The target is a DUF7053 domain-containing protein from the fungus *Diaporthe*; the chain shown may be one domain of it. The binder is an 87-residue minibinder.

Target sequence: MGRFEITYCGAIPAGVNKEKAVAVMHDHDGYFRAAEHYREHKELPDDSGSDHKVPSAIQARGAGSSPEVKIYSVRNEVPNPVFSSKVDTKYEVVDLVDGIWYRATSAMGVVNEGLWTVEEGSDGLQLSVSIQVECNVALKGLVKGQVQTGAEQIHKNLLAVMLK

The site on the target is largely nonpolar. Its helices offer Ala138, Leu139, Leu142, Val143, Gly150, Ala151 and Ile154, and its strands add Phe83, Val87, Tyr91, Tyr102, Ala107, Val110 and Ile131. Polar groups sit among them: Asn76, Ser106, Asn112, Gln146 and Gln153, with Glu36 and His37 on a loop.

Starting binder sequence: GEEFEPKVYPIGNVIVYQEAPRKVYVYIKKENEPAHYDSLGTAGFKELILTDEEIEELKRLAKEAKENPENFHKFRDYVIKLIREKQ

Backbone model:
Amino acid sequence: MGRFEITYCGAIPAGVNKEKAVAVMHDHDGYFRAAEHYREHKELPDDSGSDHKVPSAIQARGAGSSPEVKIYSVRNEVPNPVFSSKVDTKYEVVDLVDGIWYRATSAMGVVNEGLWTVEEGSDGLQLSVSIQVECNVALKGLVKGQVQTGAEQIHKNLLAVMLK
Amino acid sequence: GEEFEPKVYPIGNVIVYQEAPRKVYVYIKKENEPAHYDSLGTAGFKELILTDEEIEELKRLAKEAKENPENFHKFRDYVIKLIREKQ
């Protein structure tokens, strides 16, 4: 198995306060819709994640007194002249005081764990993401490129939502 | 039973990921087109369930393509044929 991390950070536009930015991050429906190839999602029963543990560091940052893990099946559909590619992914999502955390498990053993944070930077608010990925070493180059580009696009779309 | 060690055949613009004896995921990067995007990195892969004969032919063509680049089109064309037949 190969492992890699990507990070991305961009300024949140002036006029968007922290409370609004965090509220956008806590809108799980809006988060999934920010992905370019989003098709649909559905919430899964709470016991669907019984084999998964939320890291203690994430639990300590959870919003509320007892952070709840929400579990989803998210479908993305990529158009192609030769075939239509549908990718179903299981997401475990935790709302944080300052953002969200997720763990996504997909086909071919790809595991993507992301931490989105609204934080005060030297020039105002910024939205940052850190993504840890495990995948087959032979897929690493392709997966890394797609994760980097996807995170940047989702980041752009989330900022657009914050401005509404 | 036995654990299957995934096998990967990255040849030219085609990737075949064999997850189980008869189960593969295939990816074909289109020429002159941007890569597909999602934050999970599995965008554009297609799951196929193949016969043992199809698996063996796929492996043979992968080997030939690896040995001589002029055979890349035979491997790619066979992958496309499988995609169309298994839809």

In the starting design, Val8 and Tyr17 on the binder's first two strands face the target's Ala138 and Leu139 helix. The binder loop from His36 to Phe45 supplies many of the other contacts. Structures and binding effects alike are computed here, and experiments could show something different.

Each mutant below is compared with the parent, the best design so far. Its substitutions are carried forward only when it replaces that parent.

## Mutant 1: positions 17 and 37

The mutant p.Tyr17Leu/p.Tyr37Ser is a predicted loss, so the parent stays. In the parent, Tyr17 on strand 2 packs against the target's Met108, Asn136 and Leu139, and its side chain hydrogen-bonds to the backbone of Met108. Tyr37, in the loop, lies against Thr149. The model gives no reliable placement for the mutant, so its new contacts are unknown. Both substitutions remove an aromatic ring, which may be the reason, but the pair can't be separated.

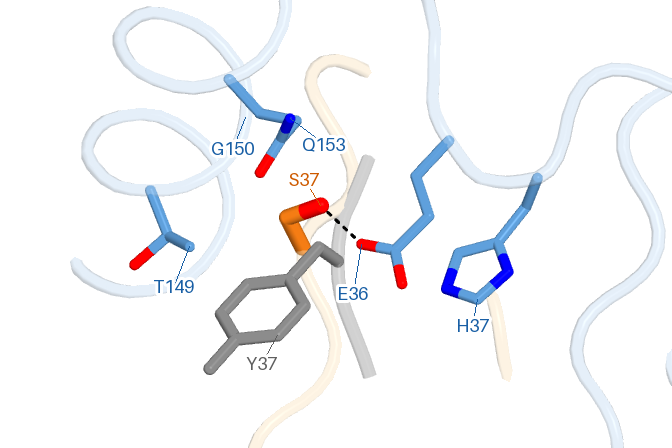
The p.Tyr37Ser substitution near target residues Glu36, His37, Thr149, Gly150 and Gln153, with the old side chain in gray, the new one in orange and the target in blue. Throughout, dashed lines are the polar contacts of just the one model drawn; the discussion ignores those that don't recur across predictions.

## Mutant 2: positions 25, 35 and 39

With p.Tyr25Phe/p.Ala35Met/p.Ser39Ile comes a large predicted gain, and all three substitutions enter the parent. Phe25, on strand 3, keeps Tyr25's contacts with the target's Ala107 and Met108. In the loop, Ala35 has no steady contact, whereas Met35 packs on Leu142. Residue 39 keeps its backbone hydrogen bond to Asn112, and the Ile side chain adds contacts with Ile131, Gly150, Ala151 and Ile154. Tyr37 also gains a hydrogen bond to Gln153. Added nonpolar surface on a nonpolar site is a likely reason, though the three shares are unknown.

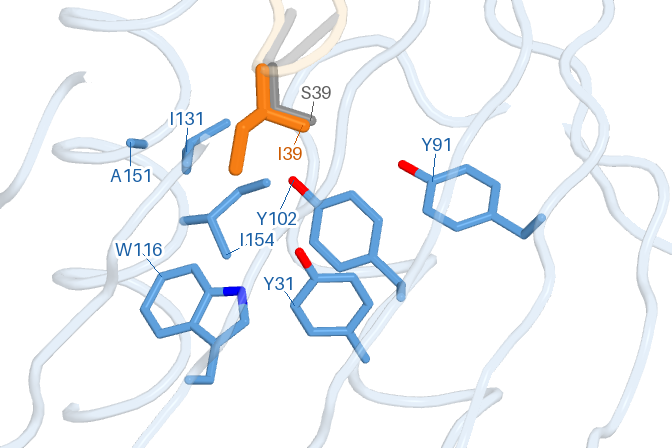
The p.Ser39Ile substitution among target residues Tyr31, Tyr91, Tyr102, Trp116, Ile131, Ala151 and Ile154.

## Mutant 3: positions 39 and 43

For p.Ile39Trp/p.Ala43Gly the result is a predicted loss, and the parent is unchanged. Trp39 gives up the nonpolar contacts of Ile39 and the backbone hydrogen bond to Asn112, keeping only a light touch on the target's Gln146. Gly43 loses the backbone hydrogen bond that Ala43 makes to Gln146. Nearby, His36 leaves Val78 and Tyr37 loses its hydrogen bond to Glu36. Trp may simply be too large for the space that Ile fills, but the glycine could also contribute.

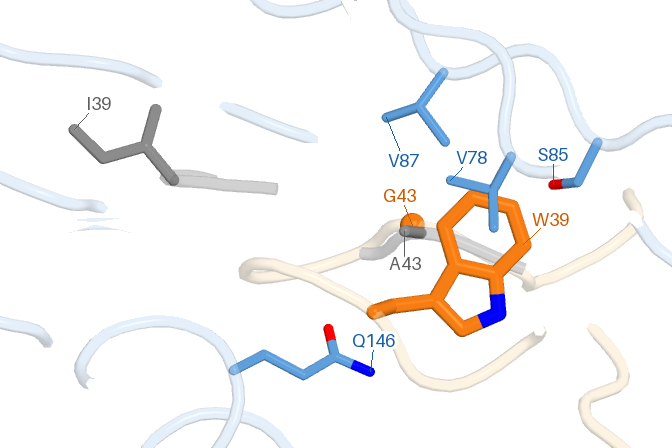
The p.Ile39Trp and p.Ala43Gly substitutions near target residues Val78, Ser85, Val87 and Gln146, with the old binder laid onto the new pose.

## Mutant 4: positions 38 and 83

The mutant p.Asp38Glu/p.Ile83Arg brings a large predicted loss and is not carried forward. Asp38, in the loop, lightly touches the target's Asn76, Gln146, Val147 and Gly150; Glu38 keeps these and reaches Glu36 and His37 as well. On helix 2, Arg83 still packs on Phe83, as Ile83 does. The clearest change is at Tyr37, which loses its hydrogen bonds to Glu36 and Gln153. Glu has the same charge as Asp but is longer, so a poorer fit in the loop is possible; the arginine's part is unresolved.

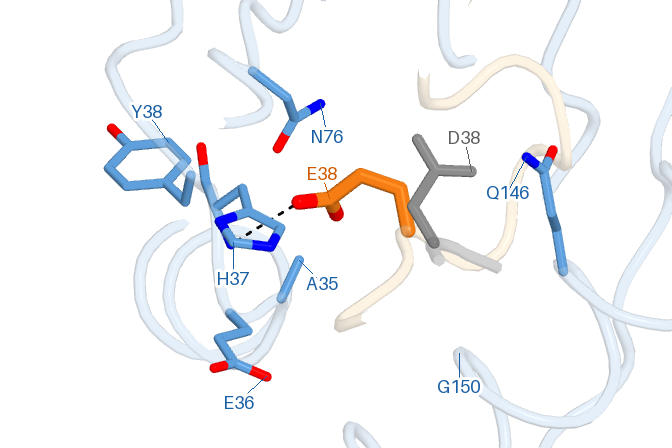
The p.Asp38Glu substitution near target residues Ala35, Glu36, His37, Tyr38, Asn76, Gln146 and Gly150.

## Mutant 5: positions 25 and 40

A predicted loss follows from p.Phe25Leu/p.Leu40Ala, leaving the parent in place. Leu25 still packs on the target's Met108 but no longer on Ala107. Ala40, in the loop, stays against Thr89 and loses Tyr91. Tyr37 also loses its packing on Gly150. The missing aromatic ring at position 25 may matter, but this pair doesn't show which substitution costs more.

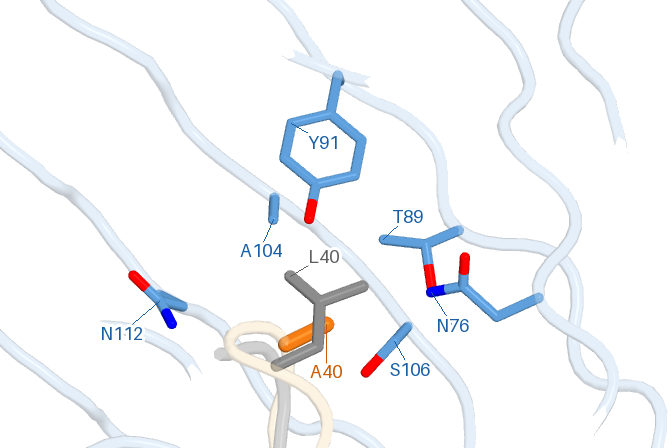
The p.Leu40Ala substitution near target residues Asn76, Thr89, Tyr91, Ala104, Ser106 and Asn112.

## Mutant 6: positions 30, 45 and 83

Combining p.Lys30Leu/p.Phe45Leu/p.Ile83Asn gives a large predicted loss, and the parent holds. In the parent, Lys30 only grazes the target's Asn80, Phe45 packs on Met108 and Leu142, and Ile83 packs on Phe83. The mutant's pose is too uncertain to read contacts from. Positions 45 and 83 both give up nonpolar surface where the target is nonpolar, a plausible reason, but no single substitution can be blamed.

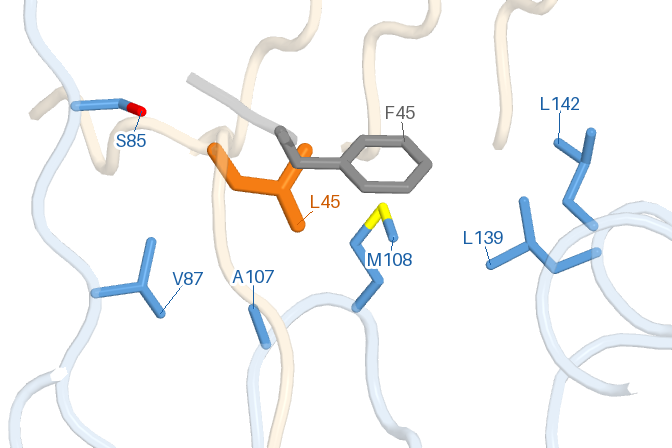
The p.Phe45Leu substitution near target residues Ser85, Val87, Ala107, Met108, Leu139 and Leu142.

## Mutant 7: positions 25 and 37

The mutant p.Phe25Val/p.Tyr37Phe is another large predicted loss, and neither substitution is kept. Parent Phe25 packs on the target's Ala107 and Met108. Tyr37 hydrogen-bonds to Glu36 and Gln153 and also packs on Gln146, Thr149 and Gly150. No dependable pose exists for the mutant. Phe37 keeps the ring but lacks the hydroxyl, so it cannot make Tyr37's side-chain hydrogen bonds; that may contribute, as may the smaller Val25.

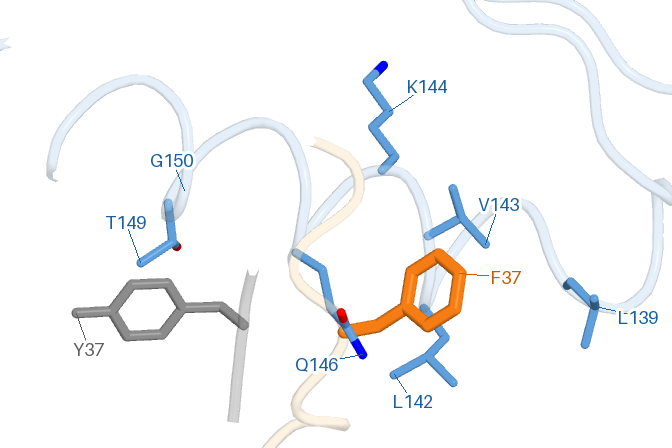
The p.Tyr37Phe substitution near target residues Leu139, Leu142, Val143, Lys144, Gln146, Thr149 and Gly150, with the variant laid onto the earlier design's pose.

## Mutant 8: positions 8 and 40

Here p.Val8Leu/p.Leu40Ala yields a predicted gain, and both substitutions join the parent. On strand 1, Val8 packs on the target's Ala138, while Leu8 packs on Leu142, where Ile15 now joins it. Ala40 makes only light contacts around Thr89 and Tyr91. There is a cost: Tyr17 loses its hydrogen bond to the backbone of Met108 and its packing on Asn136. The larger nonpolar side chain at position 8 may help, but the gain belongs to the pair. Notably, p.Leu40Ala also appears in mutant 5, with the opposite outcome.

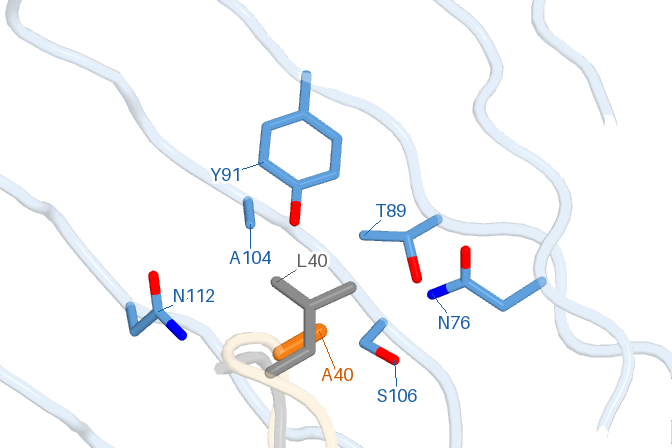
The p.Leu40Ala substitution, made here alongside p.Val8Leu, near target residues Asn76, Thr89, Tyr91, Ala104, Ser106 and Asn112.

## Mutant 9: position 42

The single substitution p.Thr42Val makes no clear predicted difference, so the parent keeps Thr42. This loop residue packs on the target's Met108 and Val110, and its side chain hydrogen-bonds to Ser106. Val42 cannot make that bond, but it keeps the packing and adds Ala107. Elsewhere, Asp38 gains a hydrogen bond to Asn76. The lost polar contact and the added nonpolar one may roughly cancel.

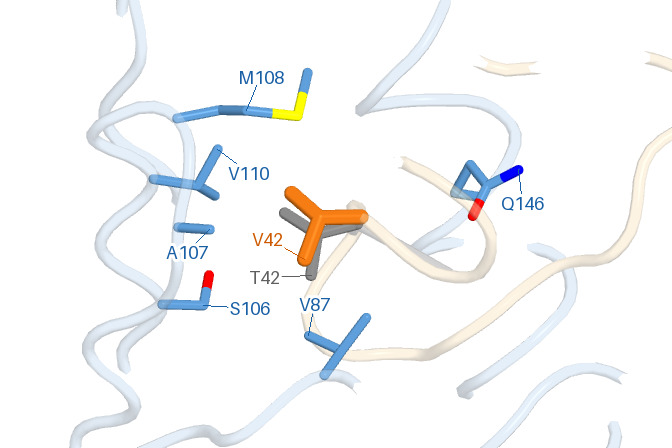
The p.Thr42Val substitution near target residues Val87, Ser106, Ala107, Met108, Val110 and Gln146.

## Mutant 10: position 17

On its own, p.Tyr17Trp produces a predicted gain, and Trp17 enters the parent. Tyr17 packs on the target's Met108 and Leu139; Trp17 keeps both and adds Asn136 and Ala138. The side-chain hydrogen bond to Met108 is already absent from this parent, so the substitution doesn't sacrifice it. Asp38 gains a hydrogen bond to Asn76, while Tyr37 loses its bond to Glu36. The larger aromatic surface of Trp is a likely reason for the gain.

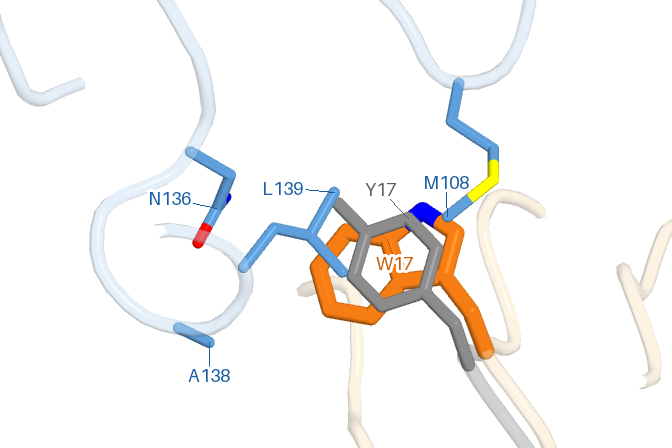
The p.Tyr17Trp substitution near target residues Met108, Asn136, Ala138 and Leu139.

## Mutant 11: positions 39 and 80

Testing p.Ile39Met/p.Ile80Leu results in a large predicted loss, and the parent remains. Met39 keeps the backbone hydrogen bond to the target's Asn112 and the packing on Ile154, but trades Ile131 and Ala151 for Tyr91 and Tyr102. On helix 2, Leu80 packs on Val82 just as Ile80 does. Asp38 loses its hydrogen bond to Asn76, and Ala40 its packing on Thr89. These changes don't readily explain so large a loss.

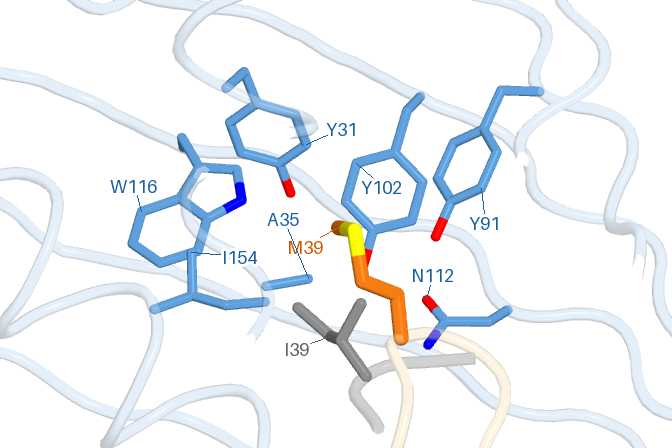
The p.Ile39Met substitution near target residues Tyr31, Ala35, Tyr91, Tyr102, Asn112, Trp116 and Ile154.

## Mutant 12: positions 37 and 46

The mutant p.Tyr37Ala/p.Lys46Tyr shows a large predicted loss and is set aside. In the parent, Tyr37 packs on the target's Glu36, Gln146, Thr149, Gly150 and Gln153 and hydrogen-bonds to Gln153. Lys46, on strand 4, packs on Phe83. The mutant's placement is not reliable. Ala37 has neither ring nor hydroxyl, which may account for much of the loss, though Tyr46 is untested alone.

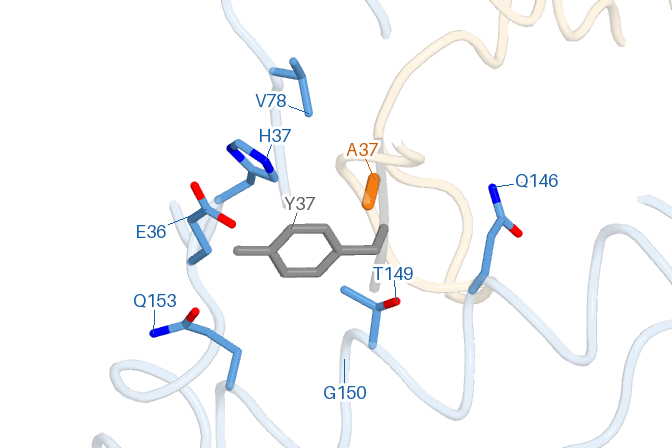
The p.Tyr37Ala substitution near target residues Glu36, His37, Val78, Gln146, Thr149, Gly150 and Gln153.

## Mutant 13: positions 35 and 46

Replacing two side chains, p.Met35Leu/p.Lys46Asn is a predicted loss, so Met35 and Lys46 stay. Met35 packs on the target's Leu142, whereas Leu35 makes only slight contact there. Asn46 keeps Phe83 and adds Ser85. The weakened contact at position 35 is the more visible cost, perhaps because Leu is shorter, but the pair leaves this open.

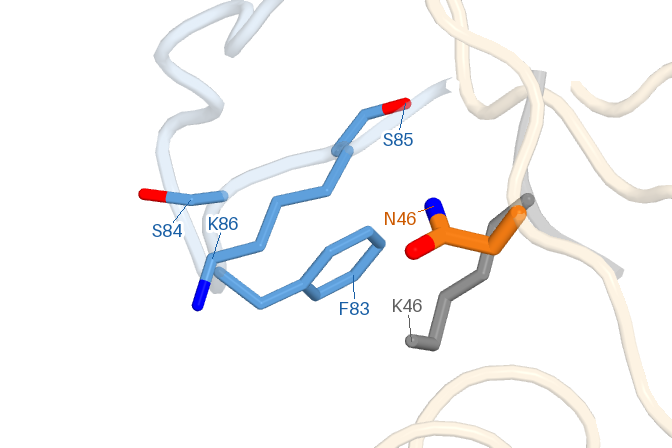
The p.Lys46Asn substitution near target residues Phe83, Ser84, Ser85 and Lys86.

## Mutant 14: positions 17 and 37

With p.Trp17Lys/p.Tyr37His the outcome is a large predicted loss, and the parent is retained. Trp17 packs on the target's Met108, Asn136, Ala138 and Leu139, and Tyr37 covers the patch from Glu36 to Gln153. No trustworthy pose is available for the mutant. Lys17 would bring a positive charge to a mostly nonpolar patch, a plausible reason, but His37 may share the blame.

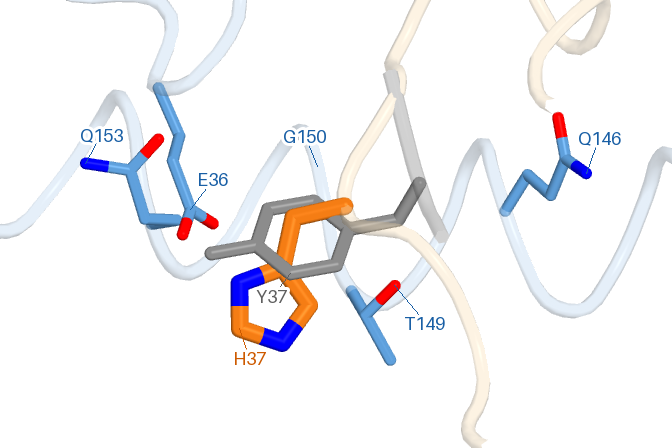
The p.Tyr37His substitution near target residues Glu36, Gln146, Thr149, Gly150 and Gln153.

## Mutant 15: positions 8 and 38

The mutant p.Leu8Ile/p.Asp38Glu ends in a large predicted loss, and the parent stands. Ile8 shifts from the target's Leu142 to Ala138 and Leu139. Asp38 hydrogen-bonds to Asn76 through its side chain and to Gln146 through its backbone; Glu38 loses both. Glu19 gains a hydrogen bond to the backbone of Met108, yet Trp17 loses Ala138. The lost hydrogen bonds at position 38 may weigh most, but Ile8 changes at the same time.

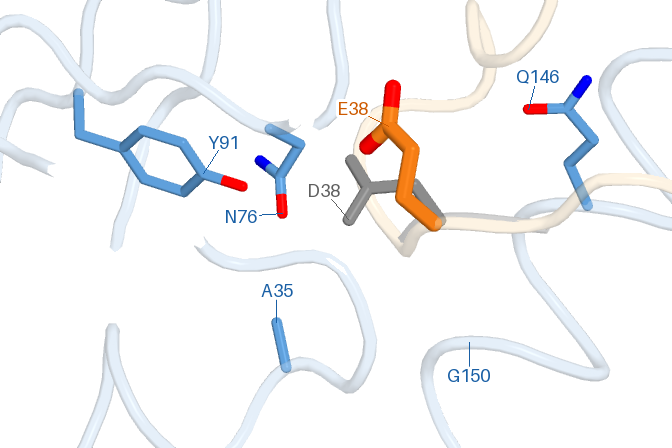
The p.Asp38Glu substitution near target residues Ala35, Asn76, Tyr91, Gln146 and Gly150.

## The best design

The overall best is the parent that emerges from mutant 10. It carries p.Val8Leu/p.Tyr17Trp/p.Tyr25Phe/p.Ala35Met/p.Ser39Ile/p.Leu40Ala and shows a large predicted gain over the starting design.

Final binder sequence: GEEFEPKLYPIGNVIVWQEAPRKVFVYIKKENEPMHYDIAGTAGFKELILTDEEIEELKRLAKEAKENPENFHKFRDYVIKLIREKQ

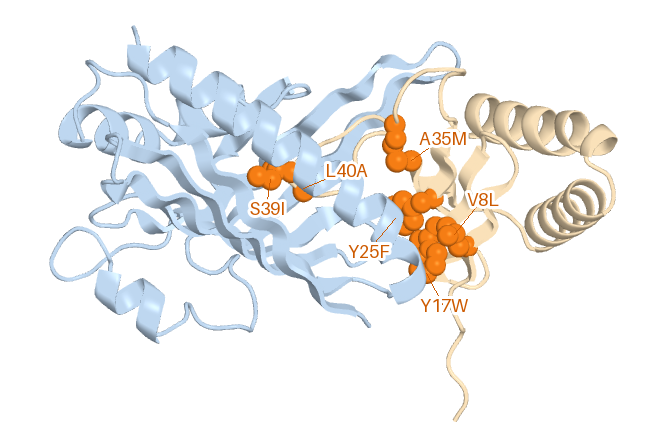
The whole final complex, with the target in pale blue, the binder in pale orange and the side chains that differ from the start as orange spheres.

## What this target wants from a binder

The predictions favor a broad aromatic side chain at position 17, against Met108, Ala138 and Leu139. Trp is the best supported choice, because it gains on its own; Leu and Lys appear only in losing pairs.

Around the target's Leu142, they favor nonpolar side chains: Leu at 8 and Met at 35. Phe at 25 suits Ala107 and Met108, and the smaller Leu and Val both occur in losing pairs. At 39, Ile suits the pocket near Ile131, Ala151 and Ile154, while Trp and Met fare worse in combination.

Tyr37 looks worth keeping. Ser, Phe, Ala and His all appear in losing mutants, which suggests that both ring and hydroxyl matter, though none is tested alone. Asp38 also looks preferable to Glu, which loses in two different pairs.

Some positions are less decided. Thr and Val are about equal at 42, and Ala at 40 occurs in one losing and one gaining pair. Near the target's Phe83, replacements of Ile83 and Lys46 appear only in losing combinations, so leaving both alone is the cautious choice.

What to avoid, on these predictions, is charge at position 17, trimming the nonpolar contacts, and disturbing the loop from 37 to 39.